The target is a Trm112 family protein from Pseudomonadota.

Target sequence: MDTKHLDMIVCPVTKSPLQHLDSERLAQMNTAIDAGGVHNHAEQSVSESLGEALVTHDGRVIYPIVDGIPILLEEESIDWNQIVE

Starting minibinder sequence: NSEELRKRNYKIILELIKSYGMDKKLEELKELAKTDKDKKEVEKLVKKYERFLKYFKKYRKSESFFQVFLSVKLDFLDIVSEKEDLEKKLKKKQ

The two are predicted to dock like this:
């Protein structure tokens, strides 16, 4: 995803700004995805690792980026607390 | 009301997509690709467009679509720009 669009993108729920999920946290998430313990907000299992993602400033809500397209749907979002808890 | 605004904003993008005729333009683009590398590049763009449409359809029922309207519109316009750039590249090889 081109970074020029990021300042025009907000969390669809809170209207707060989004930022790229850093590479360290992305790797932690992908490890958890590979282990099969990650579900999105719709309670669907997340089975494919992510190449990119966006996250809220508080680090809590993650939105996947697929083929450079941010998926700004609450039902597709991932709660970070699944990864560290 | 927010439901009426959401439906109007969705229809604006839907009509933009329809007016551009991307399905026909992508089929024409496939005919321009001669090498395996160029055919794969076109296929990648076609898949990106198909995935965009899949998620766009999900936004129809999203109560938060008003908040993301500009992002979704820009995603579509970026795909149009990628198509224009690839078309120019392929026509130079003709």
């Amino acid at each position: 995803m081109d970074t020029k669009h990021l300042d025009m993108i907000v969390c669809p729920v809170t209207k707060s700004p989004l930022q790229h999920l850093d590479s360290e946290r992305l790797a932690q998430m992908n490890t958890a995805i590979d282990a099969g313990g990650v579900h999105n907000h719709a309670e669907q299992s997340v089975s494919e690792s992510l190449g990119e993602a966006l996250v809220t400033h508080d680090g809590r809500v993650i939105y996947p980026i697929v083929d450079g397209i941010p998926i700004l749907l609450e039902e597709e979002s991932i709660d970070w607390n699944q990864i560290v808890e | 009301n927010s439901e009426e605004l959401r439906k109007r904003n969705y229809k604006i993008i839907l009509e933009l997509i329809k007016s551009y005729g991307m399905d026909k333009k992508l089929e024409e683009l496939k005919e321009l690709a001669k090498t395996d590398k160029d055919k794969k590049e076109v296929e990648k763009l076609v898949k990106k467009y198909e995935r965009f449409l899949k998620y766009f359809k999900k936004y129809r029922k999203s109560e938060s679509f008003f908040q993301v309207f500009l992002s979704v519109k820009l995603d579509f316009l970026d795909i149009v720009s990628e198509k224009e750039d690839l078309e120019k590249k392929l026509k130079k090889k003709q």

Every structure and binding outcome here is a computational prediction, not an assay result.

The first step puts threonine in place of Val68, a residue in the binder's helix 4 that rests against the target's Leu72. What this produces is weaker predicted binding, so the starting sequence remains the working design. The variant cannot be placed on the target with confidence. Threonine is about the size of valine, so the likely cost is bringing a hydroxyl group against a nonpolar leucine.

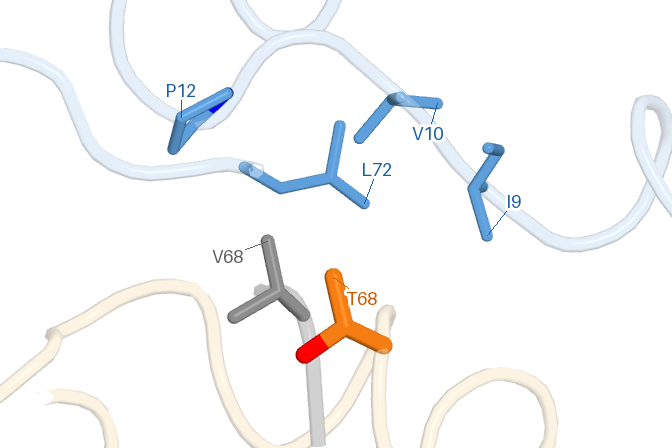
Threonine (orange) in place of Val68 (gray), with the target's Ile9, Val10, Pro12 and Leu72 in blue. Dashes in these pictures mark polar contacts in a single prediction; the description keeps to bonds found in a majority of the models.

Next come phenylalanine in place of Lys58, glutamate in place of Tyr59 and methionine in place of Asp75. In helix 3, Lys58 touches the target's Leu73 and forms a salt bridge with its Glu76, while Tyr59 lies against target Leu72 and Leu73 and hydrogen-bonds to the Leu72 backbone. Asp75, in helix 4, only grazes target Ile69 and Pro70. Think of this trio as a downgrade to predicted binding, and it is dropped. No reliable binding arrangement emerges. Removing a positive charge and adding a negative one near target Glu76 may contribute.

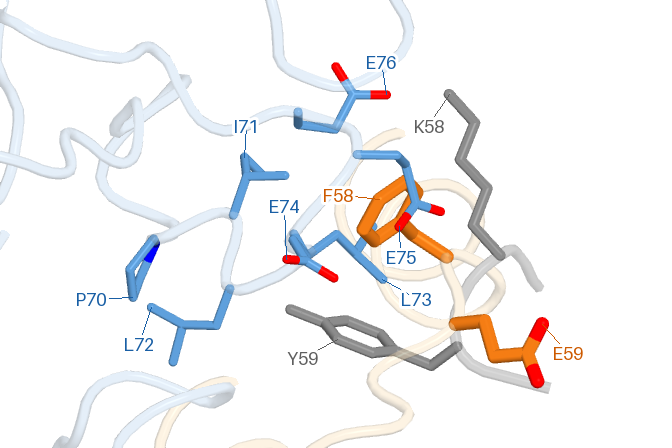
Phenylalanine in place of Lys58 and glutamate in place of Tyr59, overlaid on the earlier pose beside target Leu72, Leu73 and Glu76.

Glutamate in place of Leu77 changes a helix 4 residue with no lasting target contact. With this variant, binding is expected to increase greatly, and it becomes the working design. Glu77 makes no consistent contact either, so the contacts do not explain the gain.

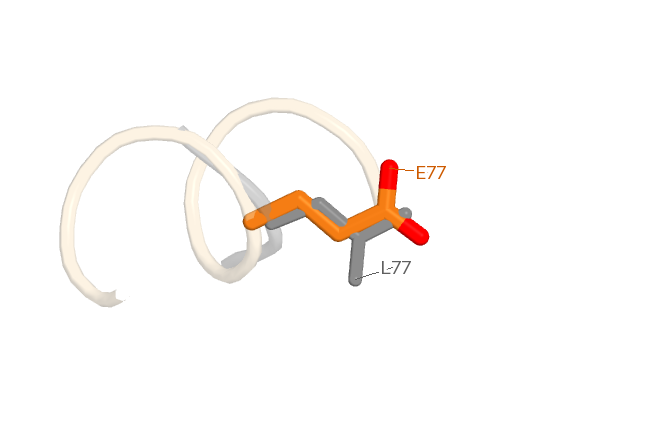
Glutamate in place of Leu77, with no target residue close enough to draw.

The next step combines leucine in place of Arg51, leucine in place of Tyr59 and glutamate in place of Val68. Arg51, in helix 3, forms a salt bridge with target Asp67, Tyr59 holds target Leu72 and Leu73, and Val68 touches target Pro12 and Leu72. This variant loses predicted affinity and is set aside. The binder sits differently, with all three new residues disengaged. A charge facing proline and leucine is one plausible cause, the lost salt bridge another.

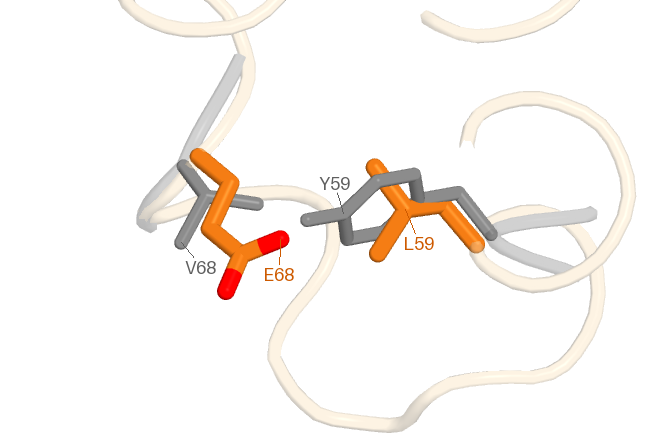
Leucine in place of Tyr59 and glutamate in place of Val68, with the old binder overlaid on the new pose.

Arginine in place of Lys47, in helix 3, comes with glutamate in place of Asp75. Lys47 has no regular partner, and Asp75 only brushes target Ile69 and Pro70. What the pair produces is tighter predicted binding, and both are carried forward. Arg47 forms a salt bridge with target Asp67, and Glu75 reaches target Pro70. The binder's Arg51 and Phe52 now meet target Ile69 and its Ser71 hydrogen-bonds to the backbone of target Met8, though its Lys48 lets go of Asp67. Both replacements keep their charge and add reach, which may be what helps.

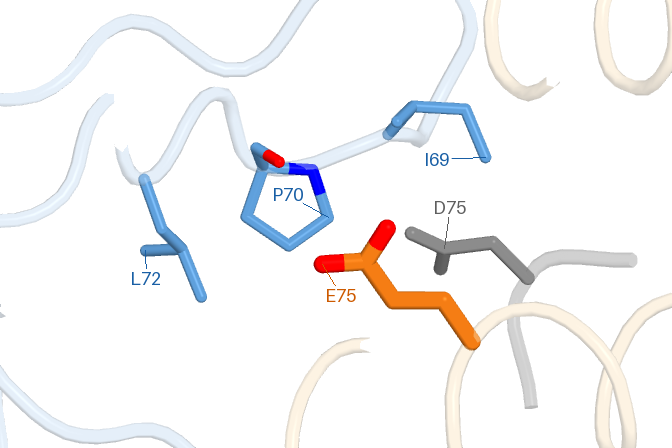
Glutamate in place of Asp75, with target Ile69, Pro70 and Leu72.

Then come tyrosine in place of Ser64, a loop residue touching target Pro12, and methionine in place of Leu74, which lies in helix 4 against target His5 and Met8. Think of these as a large downgrade to modelled binding, leaving the working design unchanged. Tyr64 touches and hydrogen-bonds to both target Lys15 and Pro12, the latter through its backbone. But the binder shifts, Met74 loses contact, and Arg51 no longer nestles against target Val66 and Asp67. The local gains seem to cost fit elsewhere.

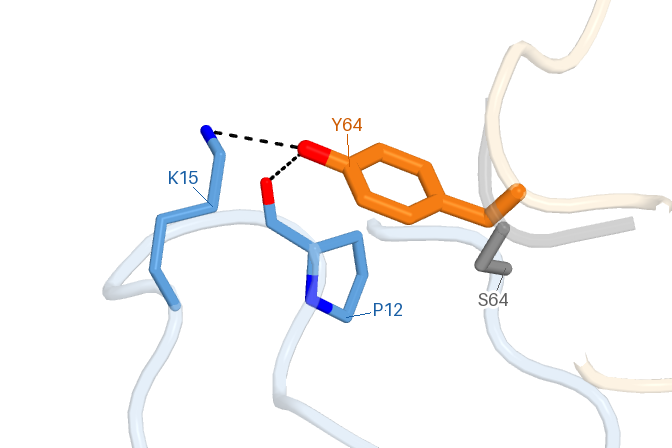
Tyrosine in place of Ser64 by target Pro12 and Lys15, with the old binder overlaid on the new pose.

Another step tries tyrosine in place of Arg51, lysine in place of Tyr55 and glutamine in place of Ser71. Arg51 spans target Val66, Asp67 and Ile69, and Tyr55, a turn along helix 3, meets target Ile71 and Glu76. Ser71, in helix 4, touches target Ile9 and hydrogen-bonds to the backbone on either side of it. Binding is expected to fall far below that of the working design, which stays. The binder adopts another pose in which none of the three engages, perhaps because several anchors change at once.

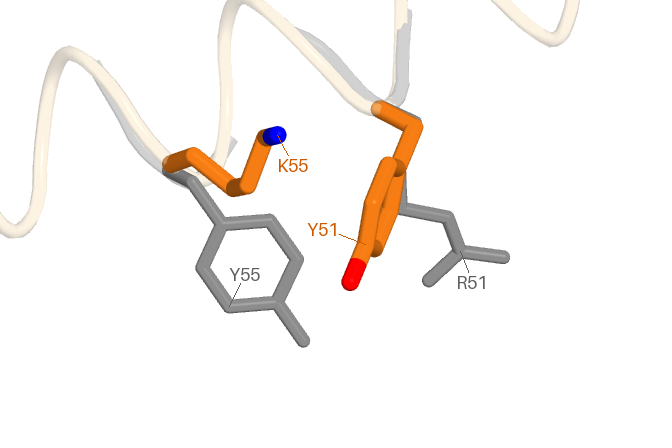
Tyrosine in place of Arg51 and lysine in place of Tyr55, with the old binder overlaid on the new pose.

Arginine in place of Lys48, a helix 3 residue against target Gly68 and Ile69, joins leucine in place of Arg51 and tyrosine in place of Ser71, whose contacts are as just described. The variant loses much of its predicted affinity and is not kept. Arg48 retains Ile69, Leu51 touches target Val66 and Asp67 without a salt bridge, and Tyr71 spreads over target His5, Ile9, Pro70 and Leu72. The binder's Phe52 and Glu75 lose contacts, and its Asp78 nears the like-charged target Asp2. The new packing probably cannot repay the lost polar bonds.

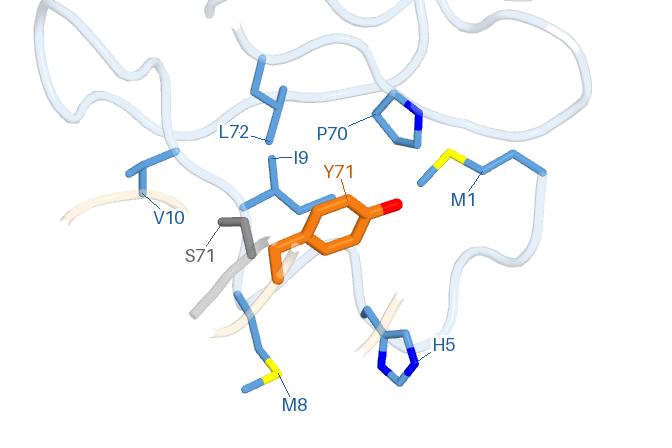
Tyrosine in place of Ser71, with target His5, Met8, Ile9, Pro70 and Leu72.

Serine in place of Lys58 is paired with alanine in place of Val68. Lys58 engages target Leu73 and Glu76, and Val68 meets target Pro12 and Leu72. What these replacements produce is far weaker computed binding, so neither stays. The binder lies differently, and neither short side chain holds the target. Trimming both likely removes useful nonpolar surface along with a salt bridge.

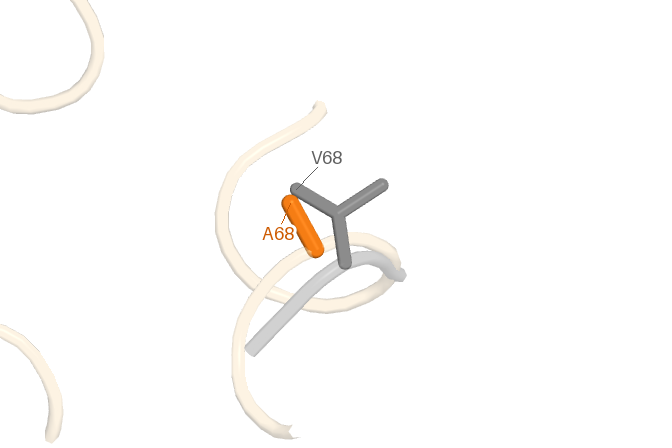
Alanine in place of Val68, with the old binder overlaid on the new pose.

Lysine in place of Glu84 reverses a charge at a helix 4 site with no stable target contact. Think of it as neutral for predicted binding, and the working design keeps Glu84. The lysine finds no partner either, presumably being too distant to matter.

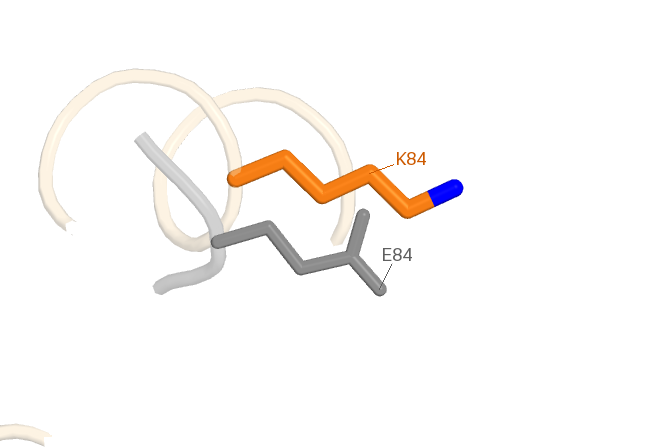
Lysine in place of Glu84, with no target residue close enough to draw.

Methionine in place of Leu74, the neighbour of target His5 and Met8, now appears alone. Binding is expected to stay about level with the working design, which is retained. Met74 keeps both contacts and adds target Ile9, so either nonpolar side chain seems to serve. This suggests that the earlier loss with Tyr64 and Met74 depended on the tyrosine.

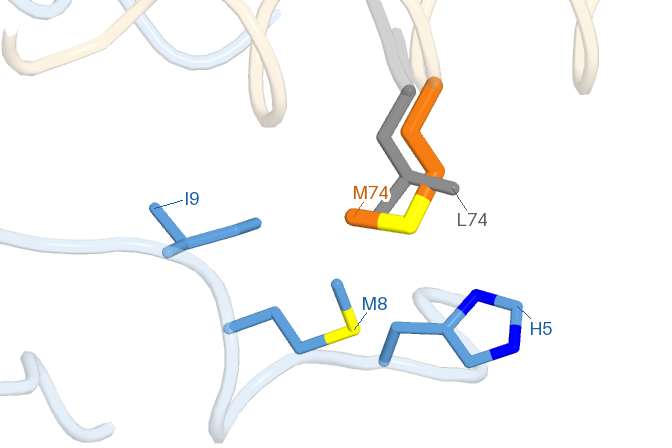
Methionine in place of Leu74, with target His5, Met8 and Ile9.

The following step brings threonine in place of Arg51, tyrosine in place of Ser64 and methionine in place of Leu74. Arg51 contacts target Val66, Asp67 and Ile69, Ser64 touches target Pro12, and Leu74 meets target His5 and Met8. This variant gains a great deal of predicted affinity and becomes the working design.

Thr51 keeps arginine's neighbours and trades the salt bridge for a hydrogen bond to Asp67, against which the binder's Arg47 now also rests. Tyr64 lies on target Pro12, Val13 and Glu74, and Met74 keeps leucine's partners. The same variant without Thr51 fared far worse, so threonine makes the difference in this combination, though it is never tried alone. Its compact side chain may let the binder seat the tyrosine without pulling helix 3 away.

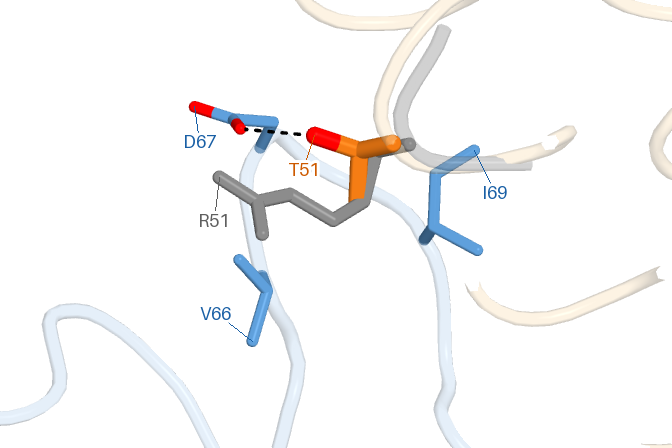
Threonine in place of Arg51, with target Val66, Asp67 and Ile69.

Next are leucine in place of Phe52, which reaches from helix 3 to target Ile69, and lysine in place of Gln67, which reaches from helix 4 to target Pro12 and Lys15. What they produce is much weaker predicted binding, and both are discarded. Leu52 still touches Ile69, but Lys67 leaves Pro12 and sits close to the positive Lys15. Repulsion is a likely contributor, although the missing aromatic ring may matter too.

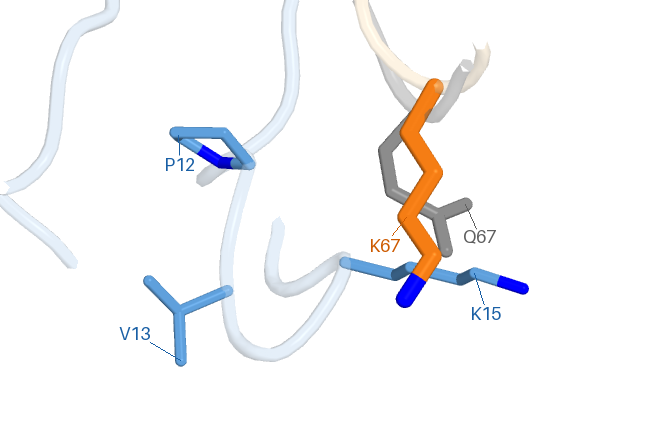
Lysine in place of Gln67, with target Pro12, Val13 and Lys15.

Phenylalanine in place of Leu26, a helix 2 residue off the interface, accompanies leucine in place of Tyr59, the partner of target Leu72 and Leu73. Think of the pair as neutral for modelled binding, so the working design stands. Phe26 stays out of contact, and Leu59 touches only Leu73. The binder's Tyr55 takes over both the packing and the backbone hydrogen bond at Leu72, which may explain the tolerance.

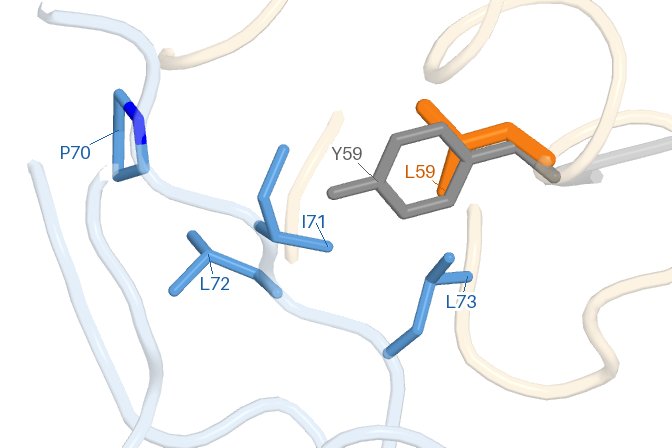
Leucine in place of Tyr59, with target Pro70, Ile71, Leu72 and Leu73.

Aspartate in place of Phe52 comes with tryptophan in place of Ser71. Phe52 leans on target Ile69, and Ser71 bonds to the backbone of target Met8. Binding is expected to decrease sharply relative to the working design, and the variant is dropped. Its position on the target is too uncertain to read contacts from. A charge beside isoleucine and a bulky ring in serine's small space could each be responsible.

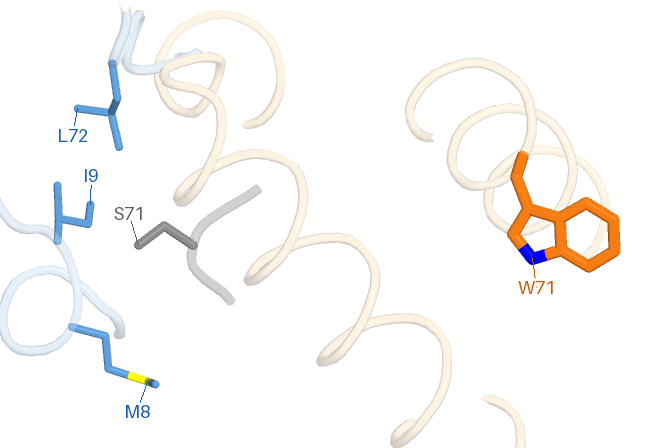
Tryptophan in place of Ser71, overlaid on the earlier pose beside target Met8, Ile9 and Leu72.

Arginine in place of Lys58 alters the residue that touches target Leu73 and pairs with target Glu76. The variant roughly keeps its predicted affinity, and Lys58 stays. Arg58 holds both partners and adds a salt bridge to the target's own Glu75. Surface salt bridges compete with water, which may be why the extra one brings no clear benefit.

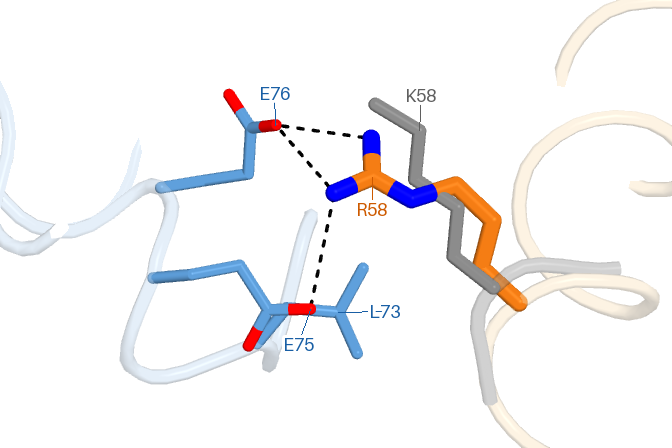
Arginine in place of Lys58, with target Leu73, Glu75 and Glu76.

Another step puts glutamate in place of Lys57, glutamate in place of Gln67 and threonine in place of Ser71. Lys57, in helix 3, has no regular partner, Gln67 touches target Pro12 and Lys15, and Ser71 bonds to target Met8. What this produces is essentially unaltered predicted binding, and nothing is carried forward. Glu57 stays free, Glu67 touches Lys15, and Thr71 gives up the hydrogen bond while meeting target Ile9 and Leu72. Small losses and gains may cancel.

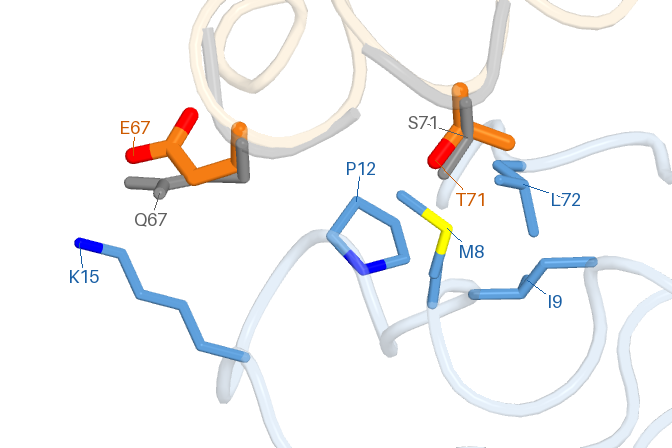
Glutamate in place of Gln67 and threonine in place of Ser71, with target Met8, Ile9, Pro12, Lys15 and Leu72.

Leucine in place of Tyr59 and glutamate in place of Gln67 return, now with asparagine in place of Asp78. Tyr59 holds target Leu72 and Leu73, Gln67 meets target Pro12 and Lys15, and Asp78, in helix 4, hydrogen-bonds to target His5. Think of the set as neutral for computed binding, with no change to the working design. Leu59 keeps Leu73 while the binder's Tyr55 again covers Leu72. Glu67 forms a salt bridge with Lys15, possibly offsetting the contact that Asn78 loses.

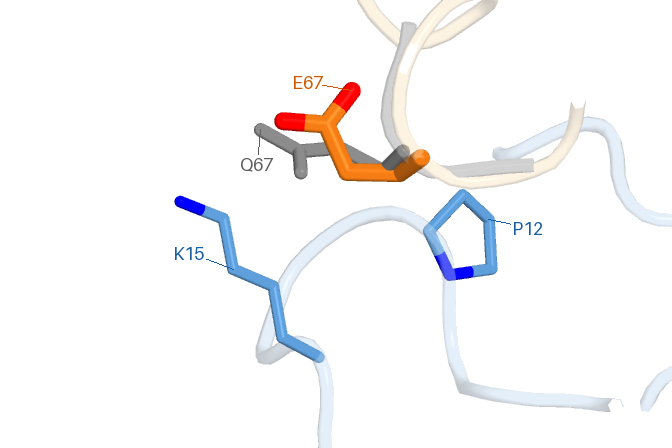
Glutamate in place of Gln67, with target Pro12 and Lys15.

Glutamate in place of Lys48, glutamine in place of Phe52 and methionine in place of Glu75 change binder residues that all touch target Ile69. Binding is expected to drop far below that of the working design, so none is adopted. No dependable pose is found. Plausibly, Ile69 loses its aromatic cover while Glu48 brings negative charge near target Asp67, but the effects cannot be separated.

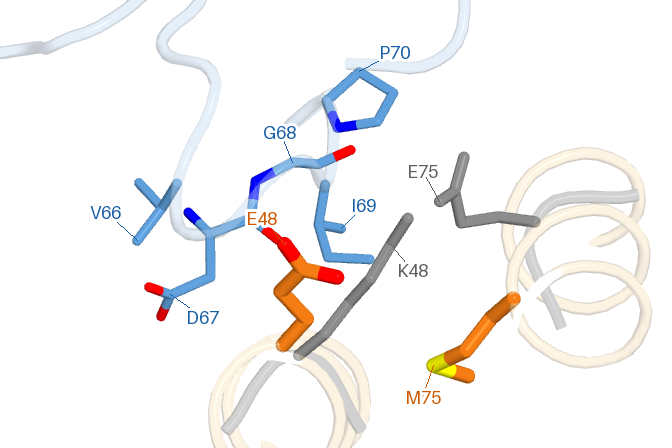
Glutamate in place of Lys48 and methionine in place of Glu75, overlaid on the earlier pose beside target Asp67, Ile69 and Pro70.

The best design overall carries Arg47, Thr51, Tyr64, Met74, Glu75 and Glu77. It is predicted to bind far better than the starting design, through a confidently modelled interface.

Final sequence: NSEELRKRNYKIILELIKSYGMDKKLEELKELAKTDKDKKEVEKLVRKYETFLKYFKKYRKSEYFFQVFLSVKMEFEDIVSEKEDLEKKLKKKQ

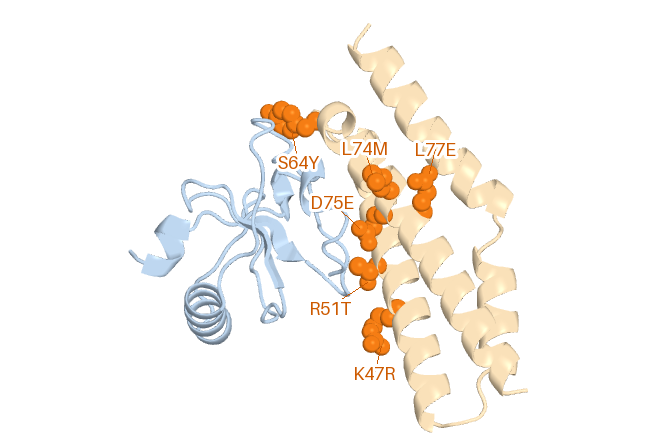
The final complex, with the target pale blue, the binder pale orange and side chains that differ from the start as orange spheres.

The predictions favor a binder that covers the target's nonpolar residues and complements the charges around them. Along helix 3, that means positive Arg47 and compact, hydrogen-bonding Thr51 at target Asp67, with Lys48 and aromatic Phe52 against target Ile69. Tyr55 and Tyr59 cover target Ile71 to Leu73, and leucine at 59 is tolerated when Tyr55 takes over the backbone bond. Either lysine or arginine at 58 suits target Glu76.

In the loop and helix 4, the predictions favor Tyr64 on target Pro12 and Val13, though only alongside Thr51 among the combinations tried. They also favor glutamine or glutamate at 67 by target Lys15, valine at 68, a small serine or threonine at 71, and leucine or methionine at 74 against target Met8. The binder's Glu75, introduced together with Arg47, reaches target Ile69, and its Glu77 helps without any lasting contact.

The predictions disfavor variants with polar or smaller residues at binder position 68, no aromatic ring at 52, bulky residues at 71, or like charges facing target Lys15 or Asp67. Most of those warnings come from combined replacements, so they mark likely risks rather than isolated causes.